Student: The target is the yippee-like protein from Lipomyces: MYQSDIAAYRCRCAQFILAITPPISNLPHRDPSICGVPSIVIPRNDGRCVFIINADRDRKPTNLRRKDGNDERWFMYHCPRCNLAVAYDTADKEAAYTYILESALLRMDVD

The starting nanobody, numbered sequentially, is: DVQLQASGGGSVQAGGSLRLSCVASQNLSDDYTVGWYRQVPGSQRERVALIDILMTLYAGSVEGRFTISRDNAKNSIYLQMNNLKPEDSAVYYCRASFTTTYWGQGTQVTVSS

In silico complex, binder last:
Amino acid sequence: MYQSDIAAYRCRCAQFILAITPPISNLPHRDPSICGVPSIVIPRNDGRCVFIINADRDRKPTNLRRKDGNDERWFMYHCPRCNLAVAYDTADKEAAYTYILESALLRMDVD
Amino acid sequence: DVQLQASGGGSVQAGGSLRLSCVASQNLSDDYTVGWYRQVPGSQRERVALIDILMTLYAGSVEGRFTISRDNAKNSIYLQMNNLKPEDSAVYYCRASFTTTYWGQGTQVTVSS
């Protein structure tokens, strides 16, 4: 994925949230058997995916129940304008992935 | 212009329950993120619970004890507070936000030992 594939995404309230290459449509979904909330997987520090996220990250986690019955800690990202949850990490520091809540974002620059 | 009217606060002994209500002056679309916040004098407001179009979230300190709900037919947001602790004493504010943020006037909750 080269420089011409930069995509931008906004919150439903029109606030800019994410610029990324490749577009999130080209990124894998989190395994739905583990997580019931549709999530796009952004690998951090992979070199294949470069992104900027404009959202407020919670310092304290929220506990989420996985489909396998275990709890998982989510550090939520919120739209800085309307506070809609838009993404989450599952680790406090040095997260290997950031997960996008697919339904929270709309692609910008689409005619 | 939207106005939010909070009610349902009061005094209760630890272990008791209260139900807060917040009535909006007009319908809010489901795009609004709605929630309850609380504040003690000298501290910043903290988020207690919220509902957005995707999920419901709670502060860890109230999880399992508090339940937020939303009834769009009644233009109302509720917070059911069970097993109350003295640490829950605060002014509780409802909030609704989309492109503009609206706050309720607050309702005092006091929990005695």

Tutor: Every structure and binding outcome here is a computed prediction, not a measurement.

Student: Would I53->V, L57->Y, S97->N and F98->T together mature the nanobody's affinity?

Tutor: No, they erode predicted affinity. In the starting design, I53 and F98 lie against target R12, and L57 against target M76. Shortening the first two could remove useful packing, but the mutant has no reliable pose to check, so the start remains the current lead.

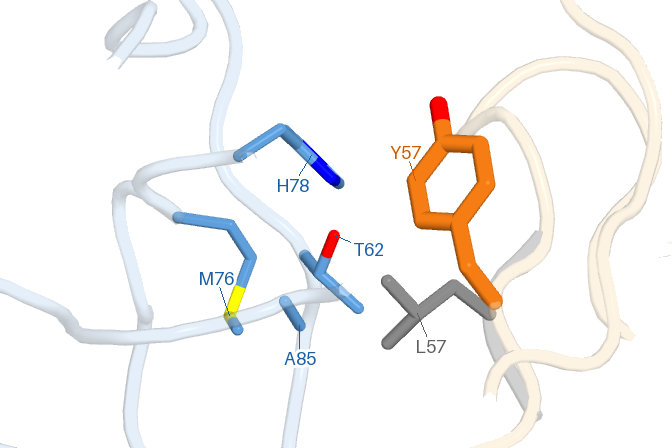
L57->Y overlaid on the starting pose near target M76 and H78, with the old side chain gray, the new one orange and target residues blue. Each close-up shows one of several predicted models, with close polar atoms joined by dashes; some don't hold up in repeat predictions, and the text doesn't count them.

Student: Does binding go down after T33->I, L54->Y, L57->W and T99->W?

Tutor: Yes, it is predicted to fall. Isoleucine lacks the hydroxyl with which T33 can hydrogen-bond to the target's C82 backbone, and three large rings replace smaller contacting side chains. Crowding is possible, though the mutant's placement is too uncertain to tell.

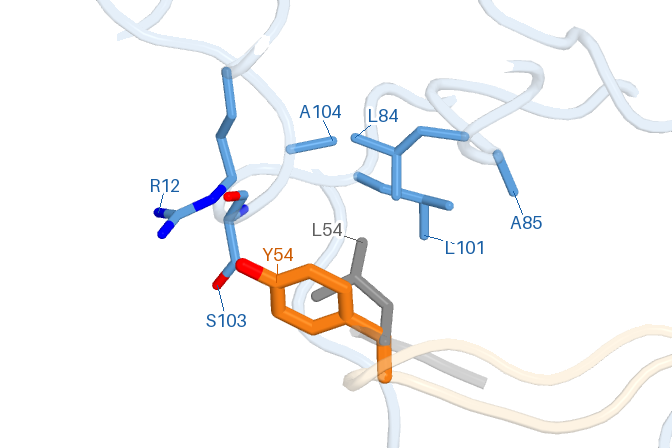
L54->Y overlaid on the earlier pose near target L101, S103 and A104.

Student: Are L54->I and T99->Q likely to harm binding?

Tutor: No, the model finds them beneficial. In CDR2, I54 keeps leucine's contacts with target S103 and A104. In CDR3, T99 rests against target R81, whereas the longer Q99 meets target C13 and hydrogen-bonds to its backbone. That bond may help, although the mutations are not separated. Both enter the current lead.

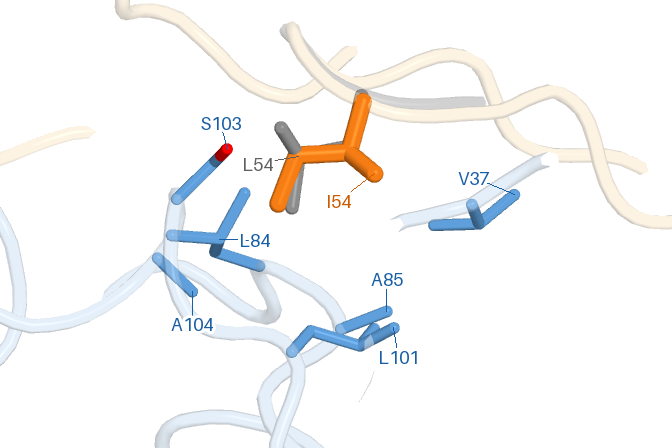
L54->I beside target L101, S103 and A104.

Student: Does the S97->T design bind more tightly or more loosely than the current lead?

Tutor: More loosely, by prediction. Both side chains touch target C82, and threonine even adds a hydrogen bond to the target's R81 backbone. The contacts don't explain the loss, and S97 stays.

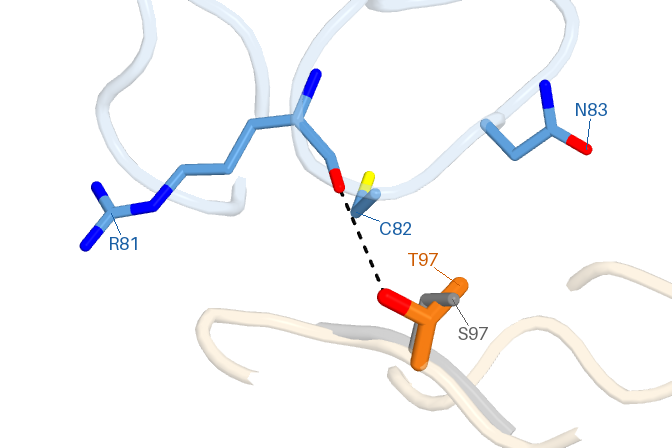
S97->T beside target R81, C82 and N83.

Student: Does L50->N push affinity up or down?

Tutor: Up, and by a lot in the model. L50 in CDR2 only grazes target N83, while asparagine hydrogen-bonds to it. The binder's I54 also gains contact with target L84. A polar side chain probably suits the amide of N83 better than leucine does. This becomes the current lead.

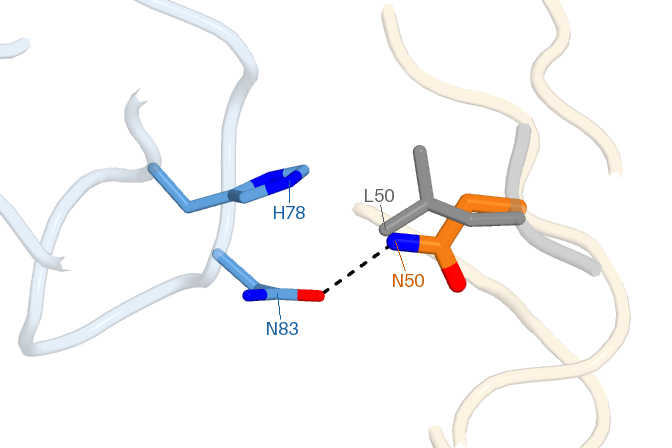
L50->N beside target H78 and N83.

Student: Would D52->Y, I53->L, L57->M and S97->A count as affinity-maturing?

Tutor: No, predicted affinity erodes sharply. In the current lead, D52 hydrogen-bonds to the target's A85 backbone and S97 to its C82 backbone. Tyrosine and alanine may forfeit those bonds, but with no dependable pose I can't single out a cause.

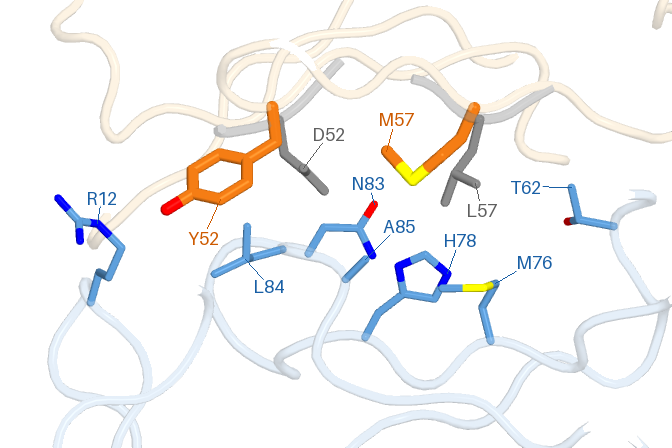
D52->Y and L57->M overlaid on the earlier pose near target M76, L84 and A85.

Student: After I53->L, R95->E, F98->I and Q99->Y, does binding drop?

Tutor: Yes, steeply in the prediction. R95 hydrogen-bonds to target N83, whereas glutamate finds no lasting partner. L53 and I98 give up close packing against target R12, and Y99 trades the backbone bond to target C13 for contact with R81 and C82. The binder's T33 and R47 lose hydrogen bonds too, so the damage looks widespread.

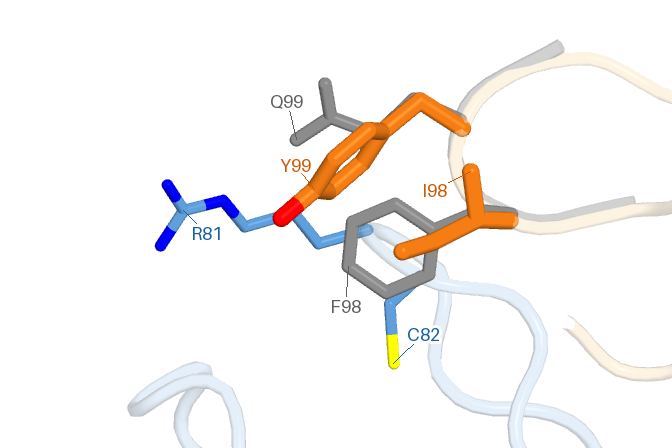
F98->I and Q99->Y near target R81 and C82, with the old binder overlaid on the new pose.

Student: Is the combination D31->E, T33->V, N50->S and I53->V likely to be harmful?

Tutor: No, it is predicted to help. In CDR1, E31 keeps the salt bridge to target R12, while V33 exchanges a backbone hydrogen bond for broader packing across target C82, N83 and L84. V53 still touches target R12 but leaves L84. S50 makes no lasting contact, so asparagine's bond is dispensable in this combination. The binder's R95 takes over from S97 in bonding to the target's C82 backbone. No one mutation can take the credit, and all four join the current lead.

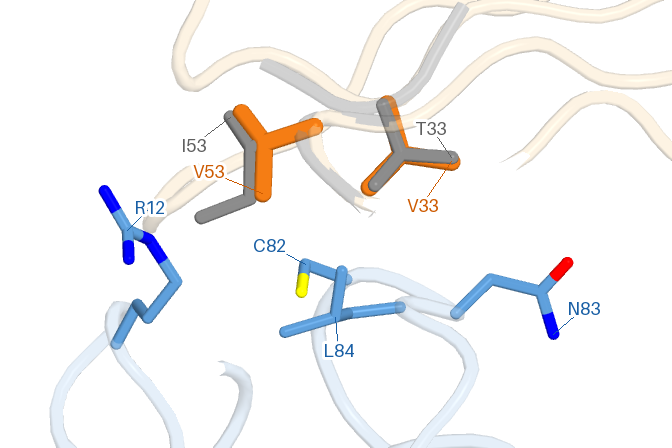
T33->V and I53->V beside target R12, C82, N83 and L84.

Student: Is binding tighter or looser with E31->L, I54->R, R95->S and S97->K?

Tutor: Much looser, the model says, and it cannot place the binder with confidence. Leucine cannot form E31's salt bridge, and serine probably cannot reach the target's R81 and C82 backbone as R95 does. Arginine at 54 would also put a charge against the target's nonpolar L84, L101 and A104.

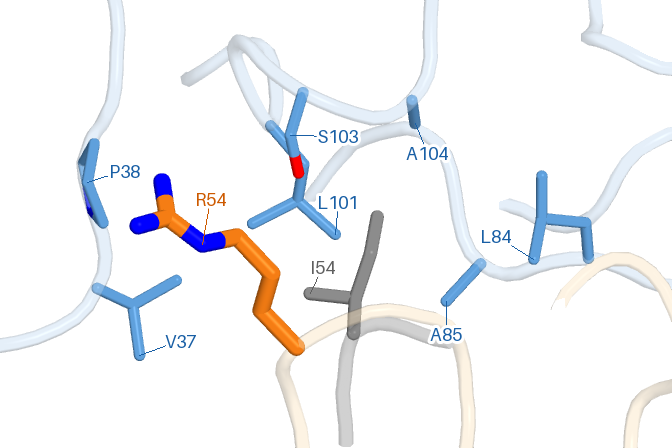
I54->R near target L84, L101 and A104.

Student: Which way does D52->Y alone move affinity?

Tutor: Far down, by prediction. D52 nestles against target L84 and hydrogen-bonds to the A85 backbone. No trustworthy pose emerges with tyrosine, so I infer that its ring is too bulky or cannot replace that bond. This mutation is enough to do serious damage by itself.

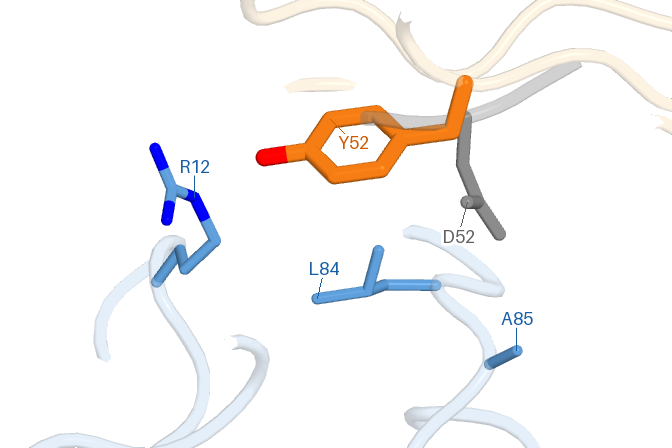
D52->Y overlaid on the earlier pose near target R12, L84 and A85.

Student: Would E31->Q, L57->E, Y58->F and S97->D mature affinity?

Tutor: No, computed affinity falls heavily, and the pose is unresolved. Glutamine removes the charge that pairs with target R12. The new acids would sit by the target's nonpolar M76 and its R81–C82 backbone, where shedding water could be costly. The binder's Y58 hardly reaches target T62, making it a less obvious suspect.

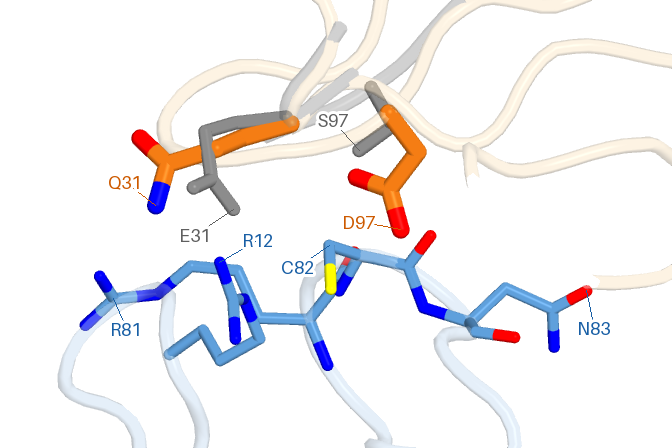
E31->Q and S97->D overlaid on the earlier pose near target R12, R81 and C82.

Student: Does binding decline with I54->D, M55->L, R95->Y and Q99->G?

Tutor: Yes, a large decline is predicted, with no credible pose. I54 and M55 cover a hydrophobic target patch that includes V37, W74, L84 and L101. Aspartate is a poor chemical match there, and branched leucine may fit less well than flexible methionine. The side chains at 95 and 99 that bond to the target's backbone are gone as well.

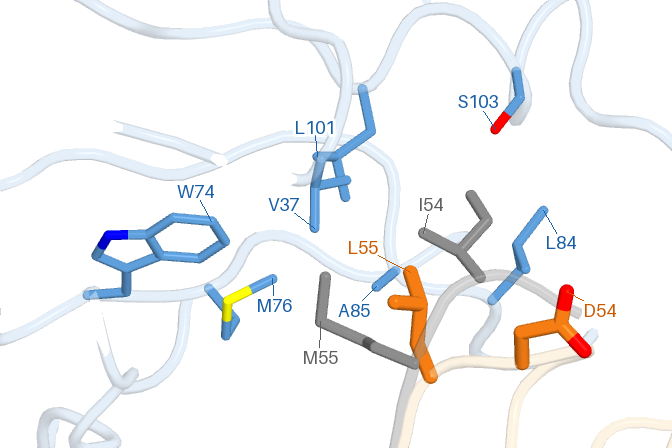
M55->L and I54->D overlaid on the earlier pose near target V37, W74, L84 and L101.

Student: Should I expect harm from E31->D, D52->G, L57->Q and R95->K?

Tutor: Yes, the model suggests harm. D31 preserves the salt bridge to target R12, but G52 loses the bond to the target's A85 backbone, and Q57 merely brushes target M76. K95 holds no stable contact despite keeping the charge, which hints that arginine's reach and multiple hydrogen-bond donors matter.

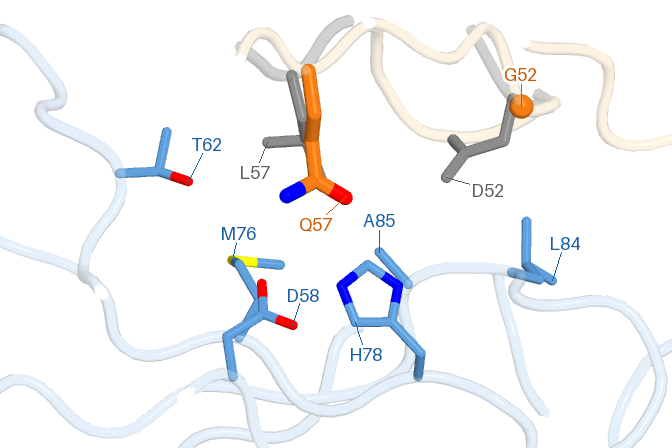
L57->Q and D52->G near target M76, H78, L84 and A85.

Student: Do L57->P and Q99->S tighten or loosen binding?

Tutor: They loosen it greatly in the prediction. Proline loses L57's contact with target M76, and serine seems too short to reach the target's C13 backbone. The binder's M55 picks up M76, and S97 replaces R95 in bonding to target C82, but these shifts apparently don't compensate.

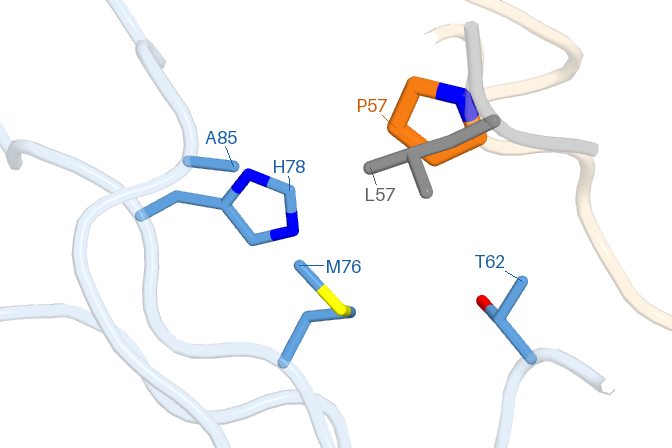
L57->P near target T62, M76 and H78.

Student: Does affinity go up or down with V33->W, V53->W, L57->W and F98->W?

Tutor: Well down, as computed. All four positions already fit against the target, at C82 to L84, R12, M76 and C13. Tryptophans may simply overfill those spaces, though the model offers no firm pose to confirm it.

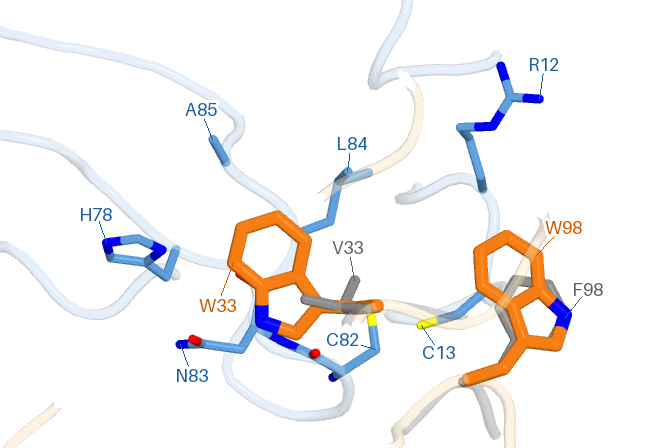
F98->W and V33->W overlaid on the earlier pose near target R12, C13, C82 and N83.

Student: Are E31->D, V33->T, I54->L and Q99->L affinity-maturing?

Tutor: No, they erode modelled affinity. D31 misses target R12 this time, and the binder's F98 loses it too. T33 regains its bond to the target's C82 backbone but leaves L84, L54 slips off target L101, and L99 cannot hydrogen-bond to target C13. New framework contacts with target R59, K60 and P61 seem not to repay those losses.

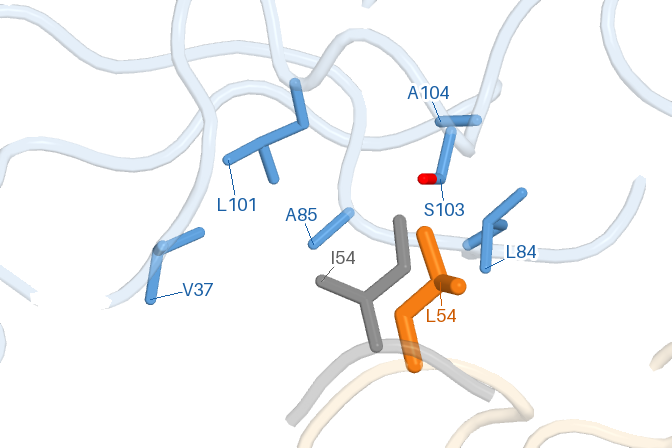
I54->L beside target L84, L101, S103 and A104.

Student: Does binding go down after F98->L?

Tutor: Yes, it is expected to weaken. F98 touches both target R12 and C13, while leucine keeps only C13. A flat aromatic ring can lie along an arginine side chain, which plausibly explains phenylalanine's advantage.

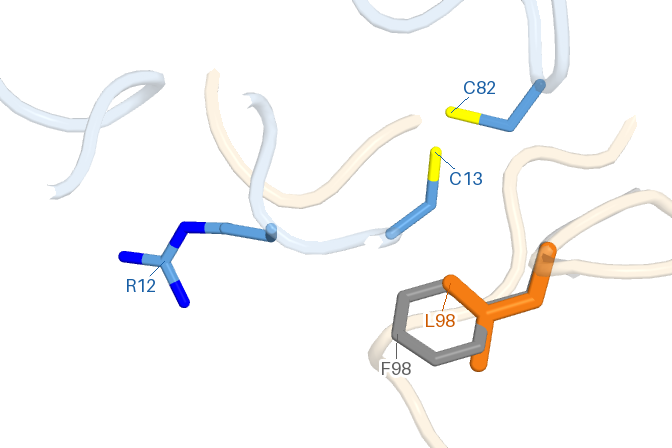
F98->L beside target R12, C13 and C82.

Student: Is S97->T likely to be harmful in the current lead?

Tutor: Yes, it is predicted to hurt here too. Threonine still touches target C82 but loses serine's bond to the R81 backbone, and the binder's R95 loses its bond to C82. Since threonine also fares worse when it gains a bond, its extra methyl group may fit poorly against this loop.

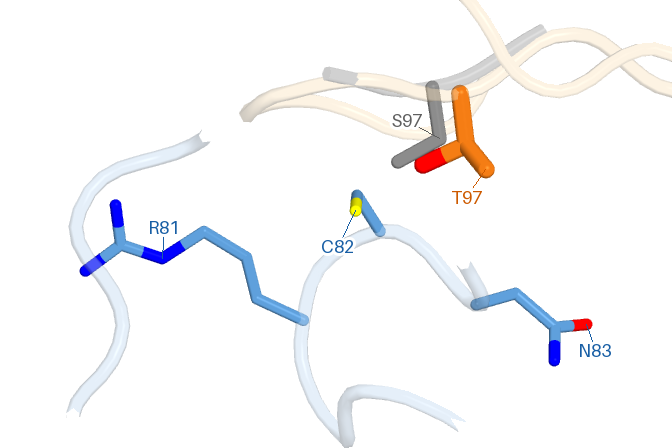
S97->T beside target R81, C82 and N83.

Student: With E31->R and F98->M, is binding tighter or looser?

Tutor: Far looser, by prediction, and no convincing pose is found. Both positions face target R12. Arginine would turn a salt bridge into repulsion, and methionine removes the aromatic ring, though their separate effects are unknown.

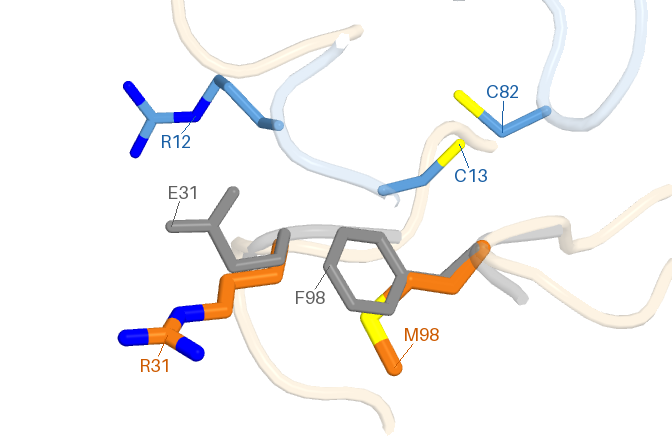
F98->M and E31->R overlaid on the earlier pose near target R12, C13 and C82.

Student: Which design comes out best overall?

Tutor: The one that differs from the start by D31->E, T33->V, L50->S, I53->V, L54->I and T99->Q. It is predicted to bind far better than the start, with a confidently modelled interface: DVQLQASGGGSVQAGGSLRLSCVASQNLSDEYVVGWYRQVPGSQRERVASIDVIMTLYAGSVEGRFTISRDNAKNSIYLQMNNLKPEDSAVYYCRASFQTTYWGQGTQVTVSS

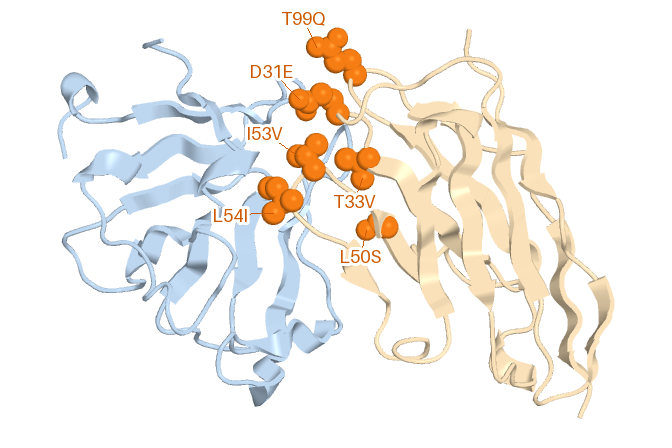
The final complex, with the target pale blue, the binder pale orange and side chains that differ from the start as orange spheres.

Student: What does this target want from a binder?

Tutor: Around target R12, the predictions favor an acid at binder position 31, a compact hydrophobic residue at 53 and phenylalanine at 98. They favor hydrogen bonds to the target's backbone: D52 to A85, Q99 to C13, and R95 and the small S97 to the R81–C82 stretch.

Nonpolar side chains of moderate size suit the rest, with the binder's V33 over target C82 to L84, I54 and M55 on the patch around target L101, and L57 against target M76. In the framework, Y37 and R47 hydrogen-bond to target N83, and R47 pairs with target D58, though neither is varied. Position 50 seems to prefer a small polar residue to leucine.

The clearest predicted things to avoid are tyrosine at 52, threonine at 97 and leucine at 98. Designs with several mutations also caution against added bulky rings, charges on the hydrophobic patch, replacing R95, and a positive charge facing target R12.